Mutating a nanobody against archaeal ribonuclease P protein component 1

The target was archaeal ribonuclease P protein component 1, a subunit of the enzyme that trims precursor tRNAs. The site combined helices, strands and loops, with lysine and arginine lying among hydrophobic side chains.

Target sequence, possibly a single domain: MLQQEKKRQQALQILKTNFINSFLENKLHPQIKGRVINETKNSFLVETNQGEKRTLKQNNIFTFTFQDKKKYKINGNLLVGNIWERLKKY

Starting nanobody: EVQLVESGGGVVQPGRSLRLSCAASGFTISDYEMHWVRQAPGKGLEWIGYIALNSYTEYNPSLKSLVTISRDDSTNTLYLQMNSLRAEDTAIYYCAKNDSGISLENDLDYLDYWGKGTLVTVSS

Modelled complex:
């Protein structure tokens, strides 16, 4: 497998992780920026500097920063569903 | 099968504007993150910008005053509008598709499909 393909496969594994405690920014609604404190099938609850805000996954673009400090840009439509649904899909 | 065909390149005088096209087939362009990238002679690849869902755009900060990315969903075509062209804008211009919907920010290794490129020469 090419180094580039390995890199993409590793990034795709992010779709199967728990996003709690990652740092989220919604690119389309940048006021929604902060730590993910909860996740539902269709949304994230985010602790922002202006209080807790909920953002829908569908039709949004997010960046997530994880403990490894890598910053992933993810199409929110890929994140719809609970973790078991995503594990089965991906 | 995914195909991307750029067109609209050619020789143009400094200070003029040019619009490049990227005809896409095999997928619906509005469902994916689409990028423009260029390569000047003897230089590496330079990311220009992308357009994504809901027509969200982002641009290379050094180019954002000079370029605009748009698309026409009815013709499945991506566009790059370039204004006030300079000799340093001479390059092969590529359109490219991120297939997965996931990337590290500004990492061109996540662009899976590339067109053949179209040459723009800015010369008096």
């Amino acid at each position: 497998m090419l180094q580039q393909e390995k890199k993409r496969q590793q990034a795709l594994q992010i779709l199967k992780t728990n996003f709690i405690n990652s740092f989220l920014e919604n690119k389309l609604h940048p006021q929604i920026k902060g730590r993910v404190i909860n996740e539902t099938k269709n949304s994230f609850l985010v602790e922002t500097n202006q209080g807790e805000k909920r953002t829908l996954k569908q039709n949004n673009i997010f960046t997530f920063t994880f403990q490894d400090k890598k910053k992933y840009k993810i199409n929110g439509n890929l994140l719809v569903g609970n973790i078991w649904e995503r594990l089965k899909k991906y | 099968e995914v195909q991307l065909v750029e067109s609209g390149g050619g020789v143009v005088q400094p200070g003029r504007s040019l619009r490049l096209s990227c005809a896409a087939s095999g997928f619906t362009i509005s469902d994916y993150e689409m990028h423009w990238v260029r390569q000047a002679p003897g230089k590496g690849l330079e990311w220009i910008g992308y357009i994504a869902l809901n027509s969200y755009t982002e641009y290379n900060p050094s180019l954002k005053s000079l370029v605009t990315i748009s698309r026409d969903d009815s013709t499945n075509t991506l566009y790059l509008q370039m204004n006030s062209l300079r000799a340093e804008d001479t390059a092969i211009y590529y359109c490219a598709k991120n297939d997965s919907g996931i990337s590290l920010e500004n990492d061109l290794d996540y662009l899976d499909y590339w067109g053949k490129g179209t040459l723009v020469t800015v010369s008096s």

Every verdict on binding here came from a prediction, and the structures too were computed rather than measured. In each round, a script mutated the best design so far, called the parent. Mutations always belong to the nanobody, and numbering is sequential along each chain, with no antibody scheme.

1. A52S/N54G/N98G/D107S began with two CDR2 residues: A52 grazed target I61, while N54 touched target L28 and hydrogen-bonded to the N59 backbone. In CDR3, N98 had no steady contact and D107 formed a salt bridge with target K7. The predicted effect was strongly negative. The model could not place the variant reliably, so no single mutation could be blamed.

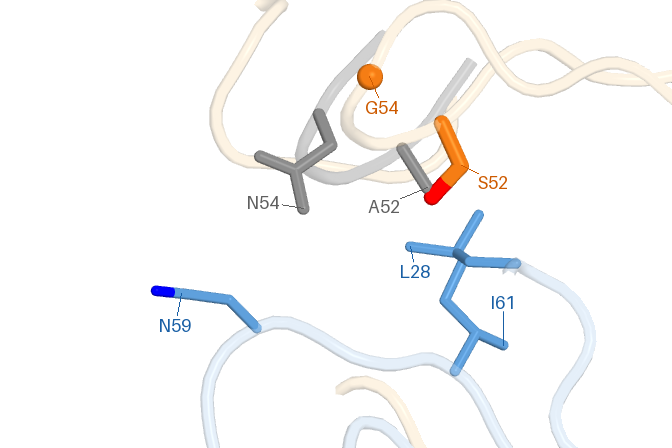
N54G and A52S beside target L28, N59 and I61, with old side chains gray, new ones orange and target residues blue. Each close-up shows one of several predicted models, with close polar atoms joined by dashes; a bond that most other predictions lack is treated as absent in the text.

2. Y50R/I102T/S103D/Y110R changed two hydrogen-bond partners of target K73, Y50 and S103. I102 had rested among target A11, L12, L15 and I74, and Y110 against K7 and A11. By the model, this variant was far less likely to bind. No dependable pose emerged, perhaps because threonine filled the hydrophobic patch poorly and the arginines faced lysines.

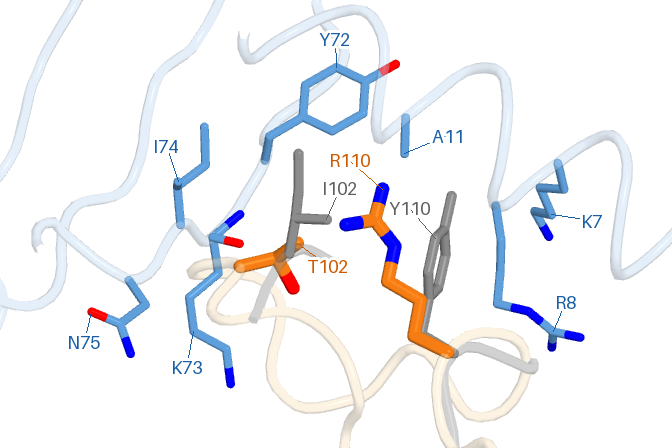
I102T and Y110R overlaid on the parent's pose, with target K7, R8, A11, Y72, K73, I74 and N75.

3. S100L/L104Q/E105P/D112Y lay entirely in CDR3. S100 had brushed target L12 and L78, and L104 had leaned on K70 and Y72. E105 had salt bridges to target K27 and K71, a backbone hydrogen bond to K71 and contact with T63, while D112 paired with R8. The calculation favored the variant, which became the parent. L100 now touched target R8, Q104 and I102 met Y72, and P105 lay against K71. Y112 packed against target Q4 and R8 and hydrogen-bonded to their backbones. Added packing, and possibly a loop stiffened by proline, seemed to outweigh the lost salt bridges.

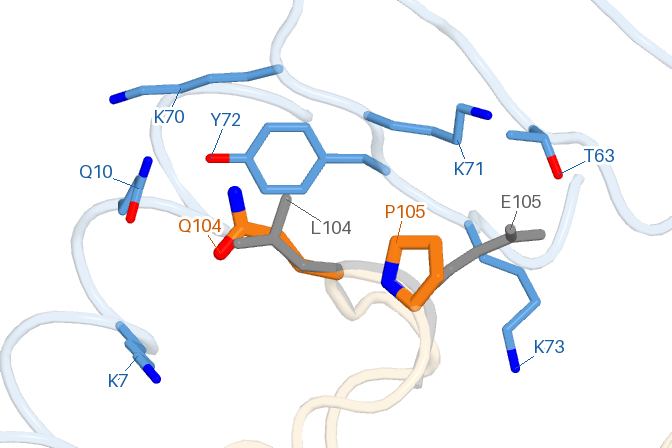
E105P and L104Q with target K7, Q10, T63, K70, K71, Y72 and K73.

4. Y56G/Y112W replaced two tyrosines, Y56 on target K27, L28 and I61, and Y112 on target Q4 and R8. The pair was predicted to weaken binding greatly, and its placement was uncertain. Glycine removed a whole ring and tryptophan lacked tyrosine's hydroxyl, so either could have been responsible.

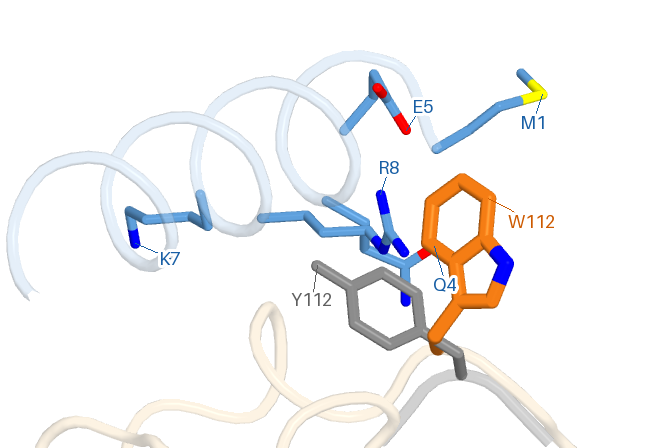
Y112W near target M1, Q4, E5, K7 and R8.

5. N54R/Q104L/D107S/Y110W involved N54's contacts with target L28 and N59, Q104's with Y72, and those of D107 and Y110 with K7. The predicted effect was negative. W110 spread across target K7, Q10, A11 and Y72, but neither S107 nor the unchanged D109 kept a salt bridge to K7. The broader packing may not have repaid that loss.

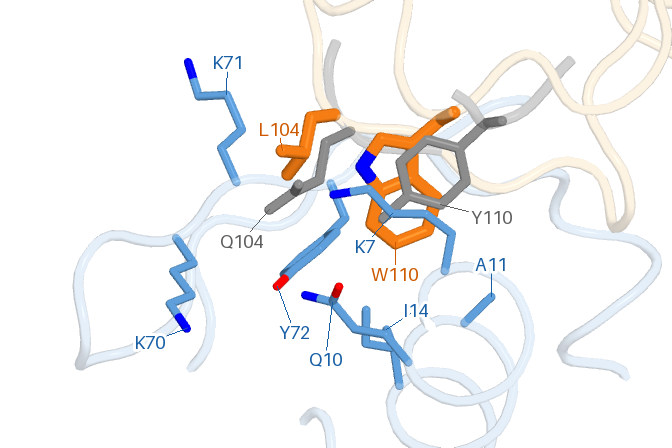
Y110W and Q104L with target K7, Q10, A11, I14, K70, K71 and Y72.

6. N98Q added one methylene to a CDR3 residue with no lasting target contact. The calculation strongly disfavored it and found no convincing pose. Contacts did not explain this, though N98 may have supported the loop's shape.

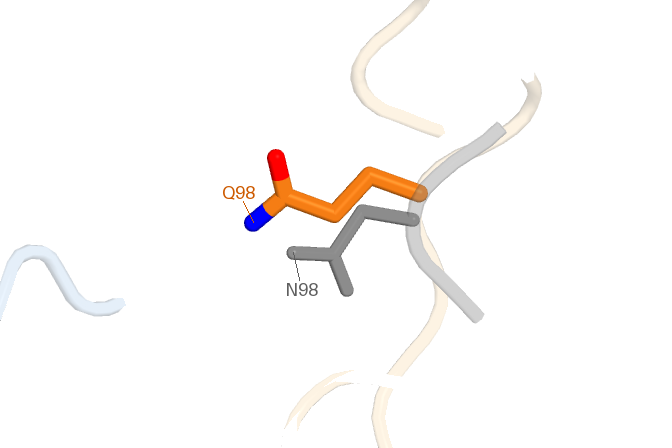
N98Q overlaid on the parent's pose, with no target residue close enough to draw.

7. Y110D put an acid in place of the ring lying against target K7. The model made this variant much less likely to bind. D110 formed a salt bridge with K7, but neighboring D109 lost its own, along with its backbone hydrogen bond to target Q4. A relocated charge pair was apparently a poor substitute for aromatic packing.

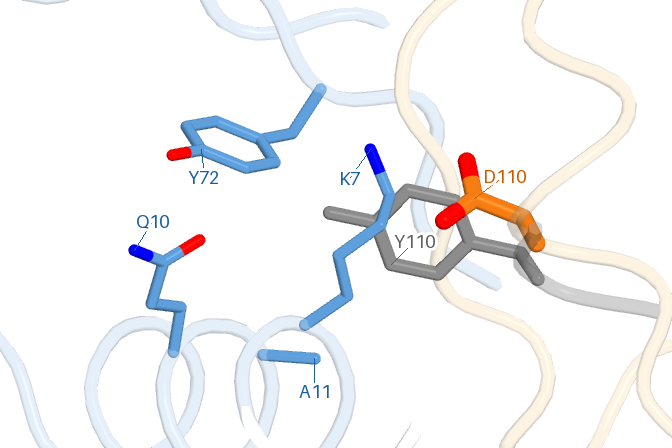
Y110D beside target K7, Q10, A11 and Y72.

8. A52V enlarged a CDR2 side chain that only just reached target I61. It was predicted to strengthen binding and was carried forward. V52 packed against I61, and this closer hydrophobic fit probably compensated for Y50 losing its hydrogen bond to target K73 and N54 losing its hold on L28 and N59.

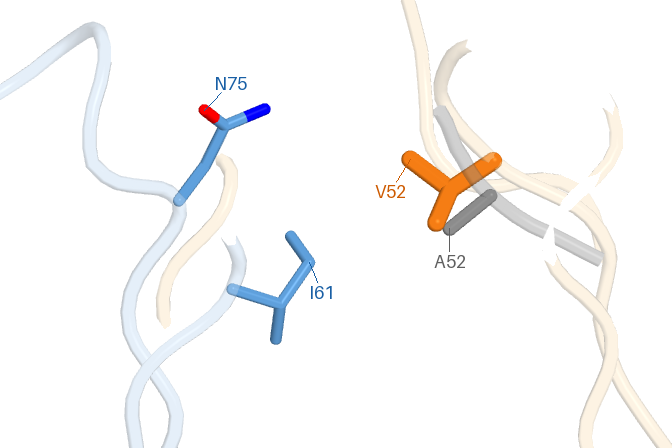
A52V with target I61 and N75.

9. L53F/L100F/D107Y/D109E added bulk where L53 met target N59, N60 and I61, L100 met R8, and both aspartates paired with K7. The predicted effect was large and negative. The phenylalanines reached further, F53 to target N75 and F100 to L12, while Y107 traded K7 for K73. However, V52 left target I61 and I102 left I14 and Y72, suggesting that the larger residues displaced existing packing.

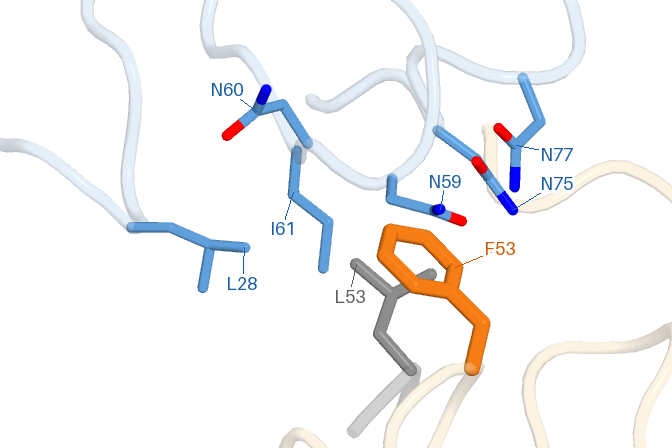
L53F among target L28, N59, N60, I61, N75 and N77.

10. I29L altered a CDR1 residue that had no regular contact with the target. Predicted binding was essentially unchanged, and the parent stayed. Leucine made no steady contact either, consistent with a conservative swap outside the interface.

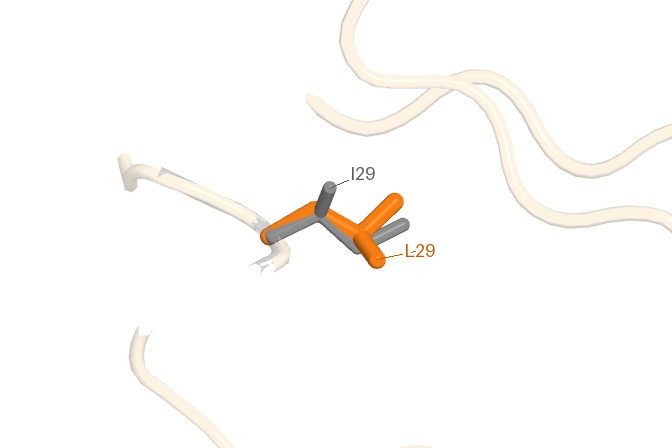
I29L, with no target residue near enough to show.

11. Y50Q replaced the CDR2 ring resting on target K73. The calculation heavily disfavored it. Q50 hydrogen-bonded to K73, whose salt bridge switched from nanobody E33 to E58. The tyrosine may have held the lysine in position by supporting its hydrocarbon stem.

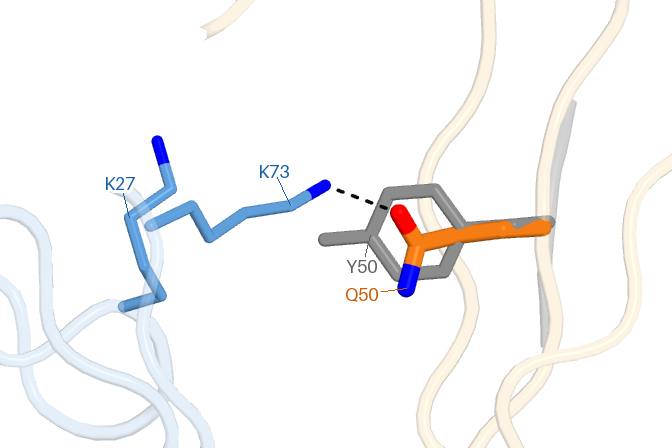
Y50Q beside target K27 and K73.

12. G101Q/S103T/Q104I/Y112D changed G101 and S103, which paired backbone to backbone with target N75 and K73, plus Q104 on target Y72 and Y112 on Q4 and R8. Binding was predicted to weaken sharply. The backbone pairing survived, but I104 only skimmed target K71, D112 offered just a hydrogen bond to Q4, and I102 lost I14. Reduced packing was a plausible cause.

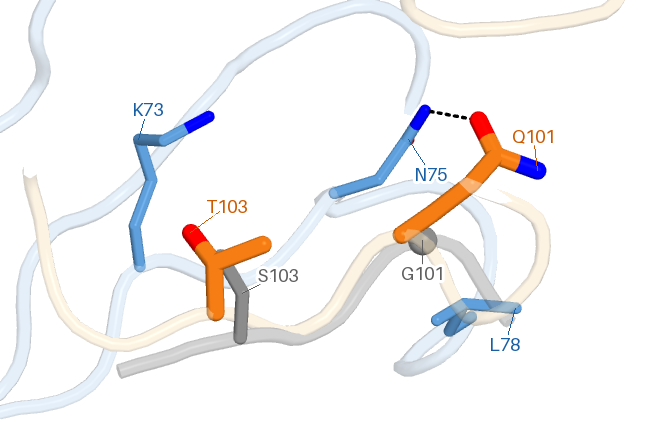
G101Q and S103T with target K73, N75 and L78.

13. V52T/Q104V swapped the residues lying against target I61 and Y72, respectively. By the model, the variant was less likely to bind. V104 still met Y72, whereas T52 hardly reached I61. Threonine's hydroxyl may have suited that hydrophobic spot less well than valine's methyl, although the two mutations were not separated.

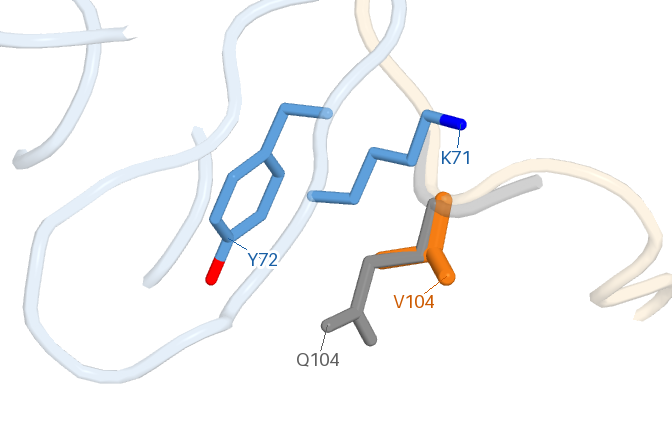
Q104V next to target K71 and Y72.

14. L100I/S103F altered L100, which touched target R8, and S103, the backbone partner of target K73. The predicted effect was strongly negative. I100 reached target R8, A11 and L12, and F103 kept the backbone bond, but E33 lost its salt bridge to K73 and P105 came away from K71. The phenyl ring may have crowded this stretch of strand.

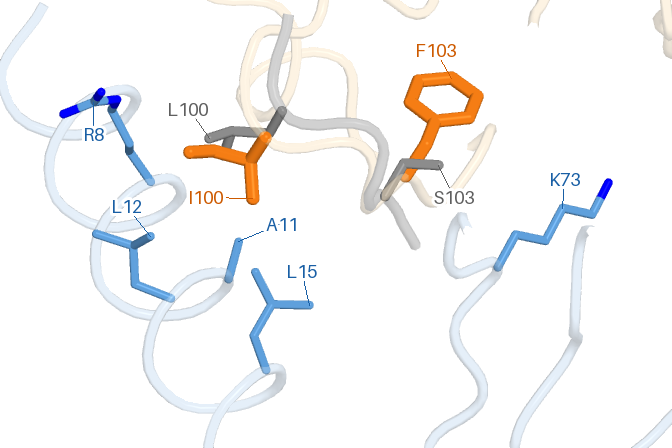
L100I and S103F with target R8, A11, L12, L15 and K73.

15. M34T/D109I combined a CDR1 position lacking steady target contact with D109, which had a salt bridge to target K7 and a backbone hydrogen bond to Q4. The model found the variant more likely to bind, and it became the parent. I109 kept that hydrogen bond and packed against target Q3, Q4 and K7. D107 also lost its bridge to K7, but L100 gained target L12, I102 gained L78, and Y50 again hydrogen-bonded to K73. Covering the helix may have mattered more than pairing its charge, though M34T could have contributed.

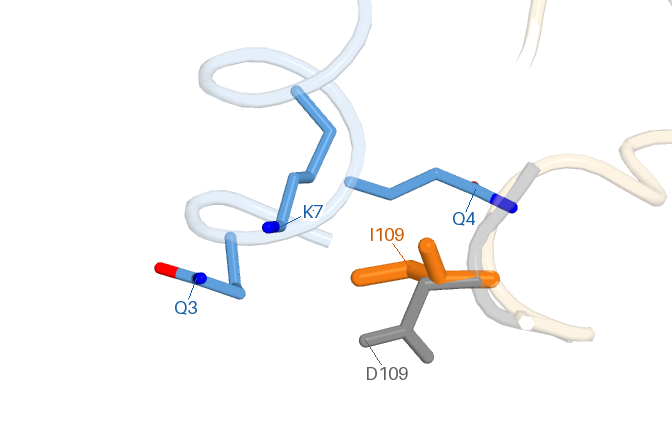
D109I beside target Q3, Q4 and K7.

16. L100S/Q104L/P105E/Y112D reversed round 3. In the parent, L100 touched target L12, Q104 met K7 and Y72, P105 met K71, and Y112 covered Q4 and R8. The reversal was strongly disfavored by the calculation. S100, E105 and D112 made only glancing contacts, and I102 lost target I14 and Y72, supporting the idea that this group worked through packing.

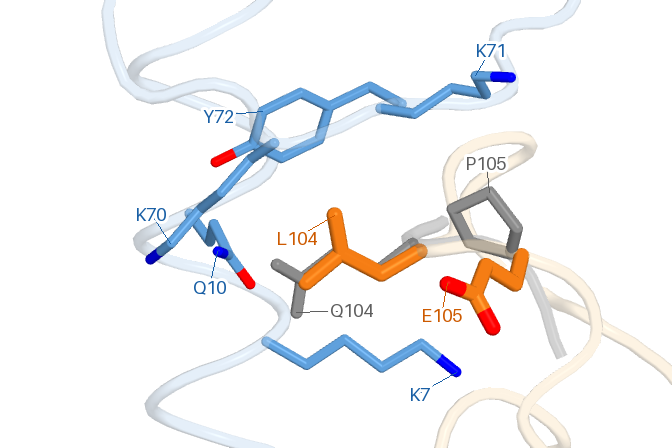
Q104L and P105E with target K7, Q10, K70, K71 and Y72.

17. S103D placed a charge on the residue whose backbone paired with target K73. This mutation alone was predicted to weaken binding severely, leaving no trustworthy pose. Threonine and phenylalanine here had also appeared in disfavored variants, so the position may have had little room for more than serine.

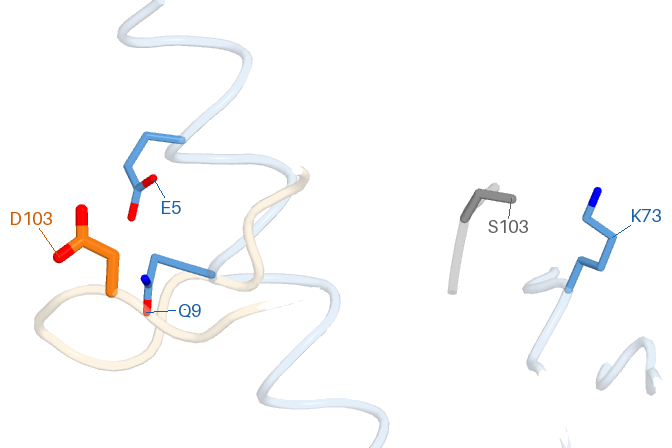
S103D overlaid on the parent's pose, with target E5, Q9 and K73.

18. T34M/P105E/I109D/Y112D restored four starting residues. T34 had no stable contact, P105 touched target K71, and I109 and Y112 together covered target Q3, Q4, K7 and R8. The model rated the variant far less likely to bind. Salt bridges returned, from E105 to target K27, D107 and D109 to K7, and D112 to R8. Such exposed pairs compete with water, and they probably could not replace the lost packing.

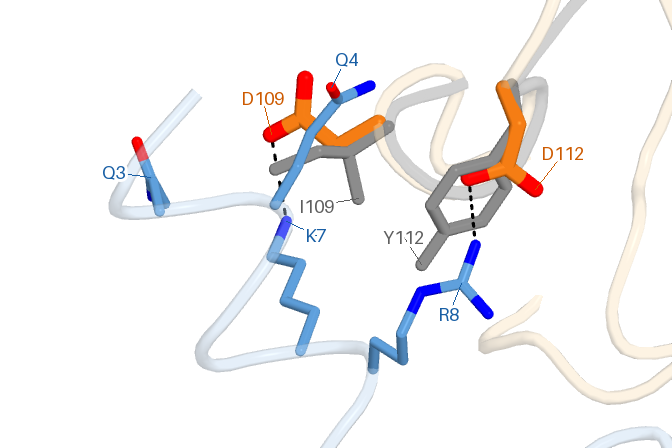
I109D and Y112D with target Q3, Q4, K7 and R8.

The best design came from round 15 and carried M34T/A52V/S100L/L104Q/E105P/D109I/D112Y. By the model, it was far more likely to bind than the start, and its interface was predicted with confidence.

Final nanobody: EVQLVESGGGVVQPGRSLRLSCAASGFTISDYETHWVRQAPGKGLEWIGYIVLNSYTEYNPSLKSLVTISRDDSTNTLYLQMNSLRAEDTAIYYCAKNDLGISQPNDLIYLYYWGKGTLVTVSS

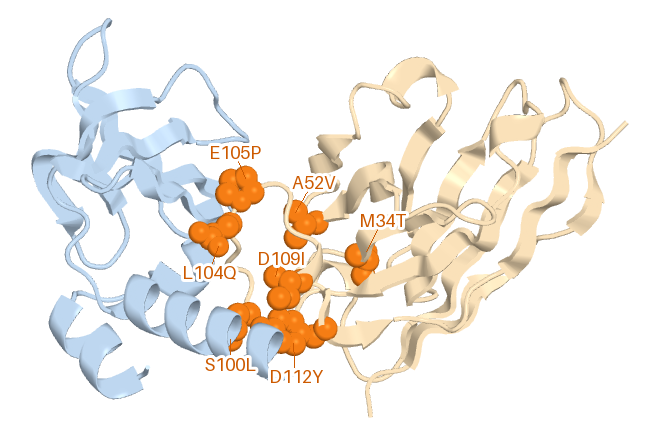
The final complex, with the target pale blue, the nanobody pale orange and side chains that differ from the start as orange spheres.

Against this target, the predictions favored a CDR3 that paired with the strand and covered the nearby helix. G101 and S103 made backbone bonds to target N75 and K73, while hydrophobic I102 sat among target A11, I14, L15, Y72, I74 and L78. L100, I109, Y110 and Y112 supplied aliphatic or aromatic surface along the target helix from Q3 to L12, and Q104 and P105 met target Y72 and K71. Most of these residues were tested only in groups.

In CDR2, single mutations supported a tyrosine at 50 beside target K73 and a valine at 52 against target I61, with L53 and Y56 extending the packing onto the target's loops. Some charge pairs had a place in the final model: nanobody E33, E58 and D99 with target K73, K27 and R8, respectively.

The predictions argued against adding acids simply because the site was basic. Aspartate at 103 or 110 was disfavored alone, as were combinations returning acids to 105, 109 and 112. They also favored keeping N98 despite its lack of contacts, keeping 103 small, and avoiding extra bulk that displaced the packing of V52 and I102.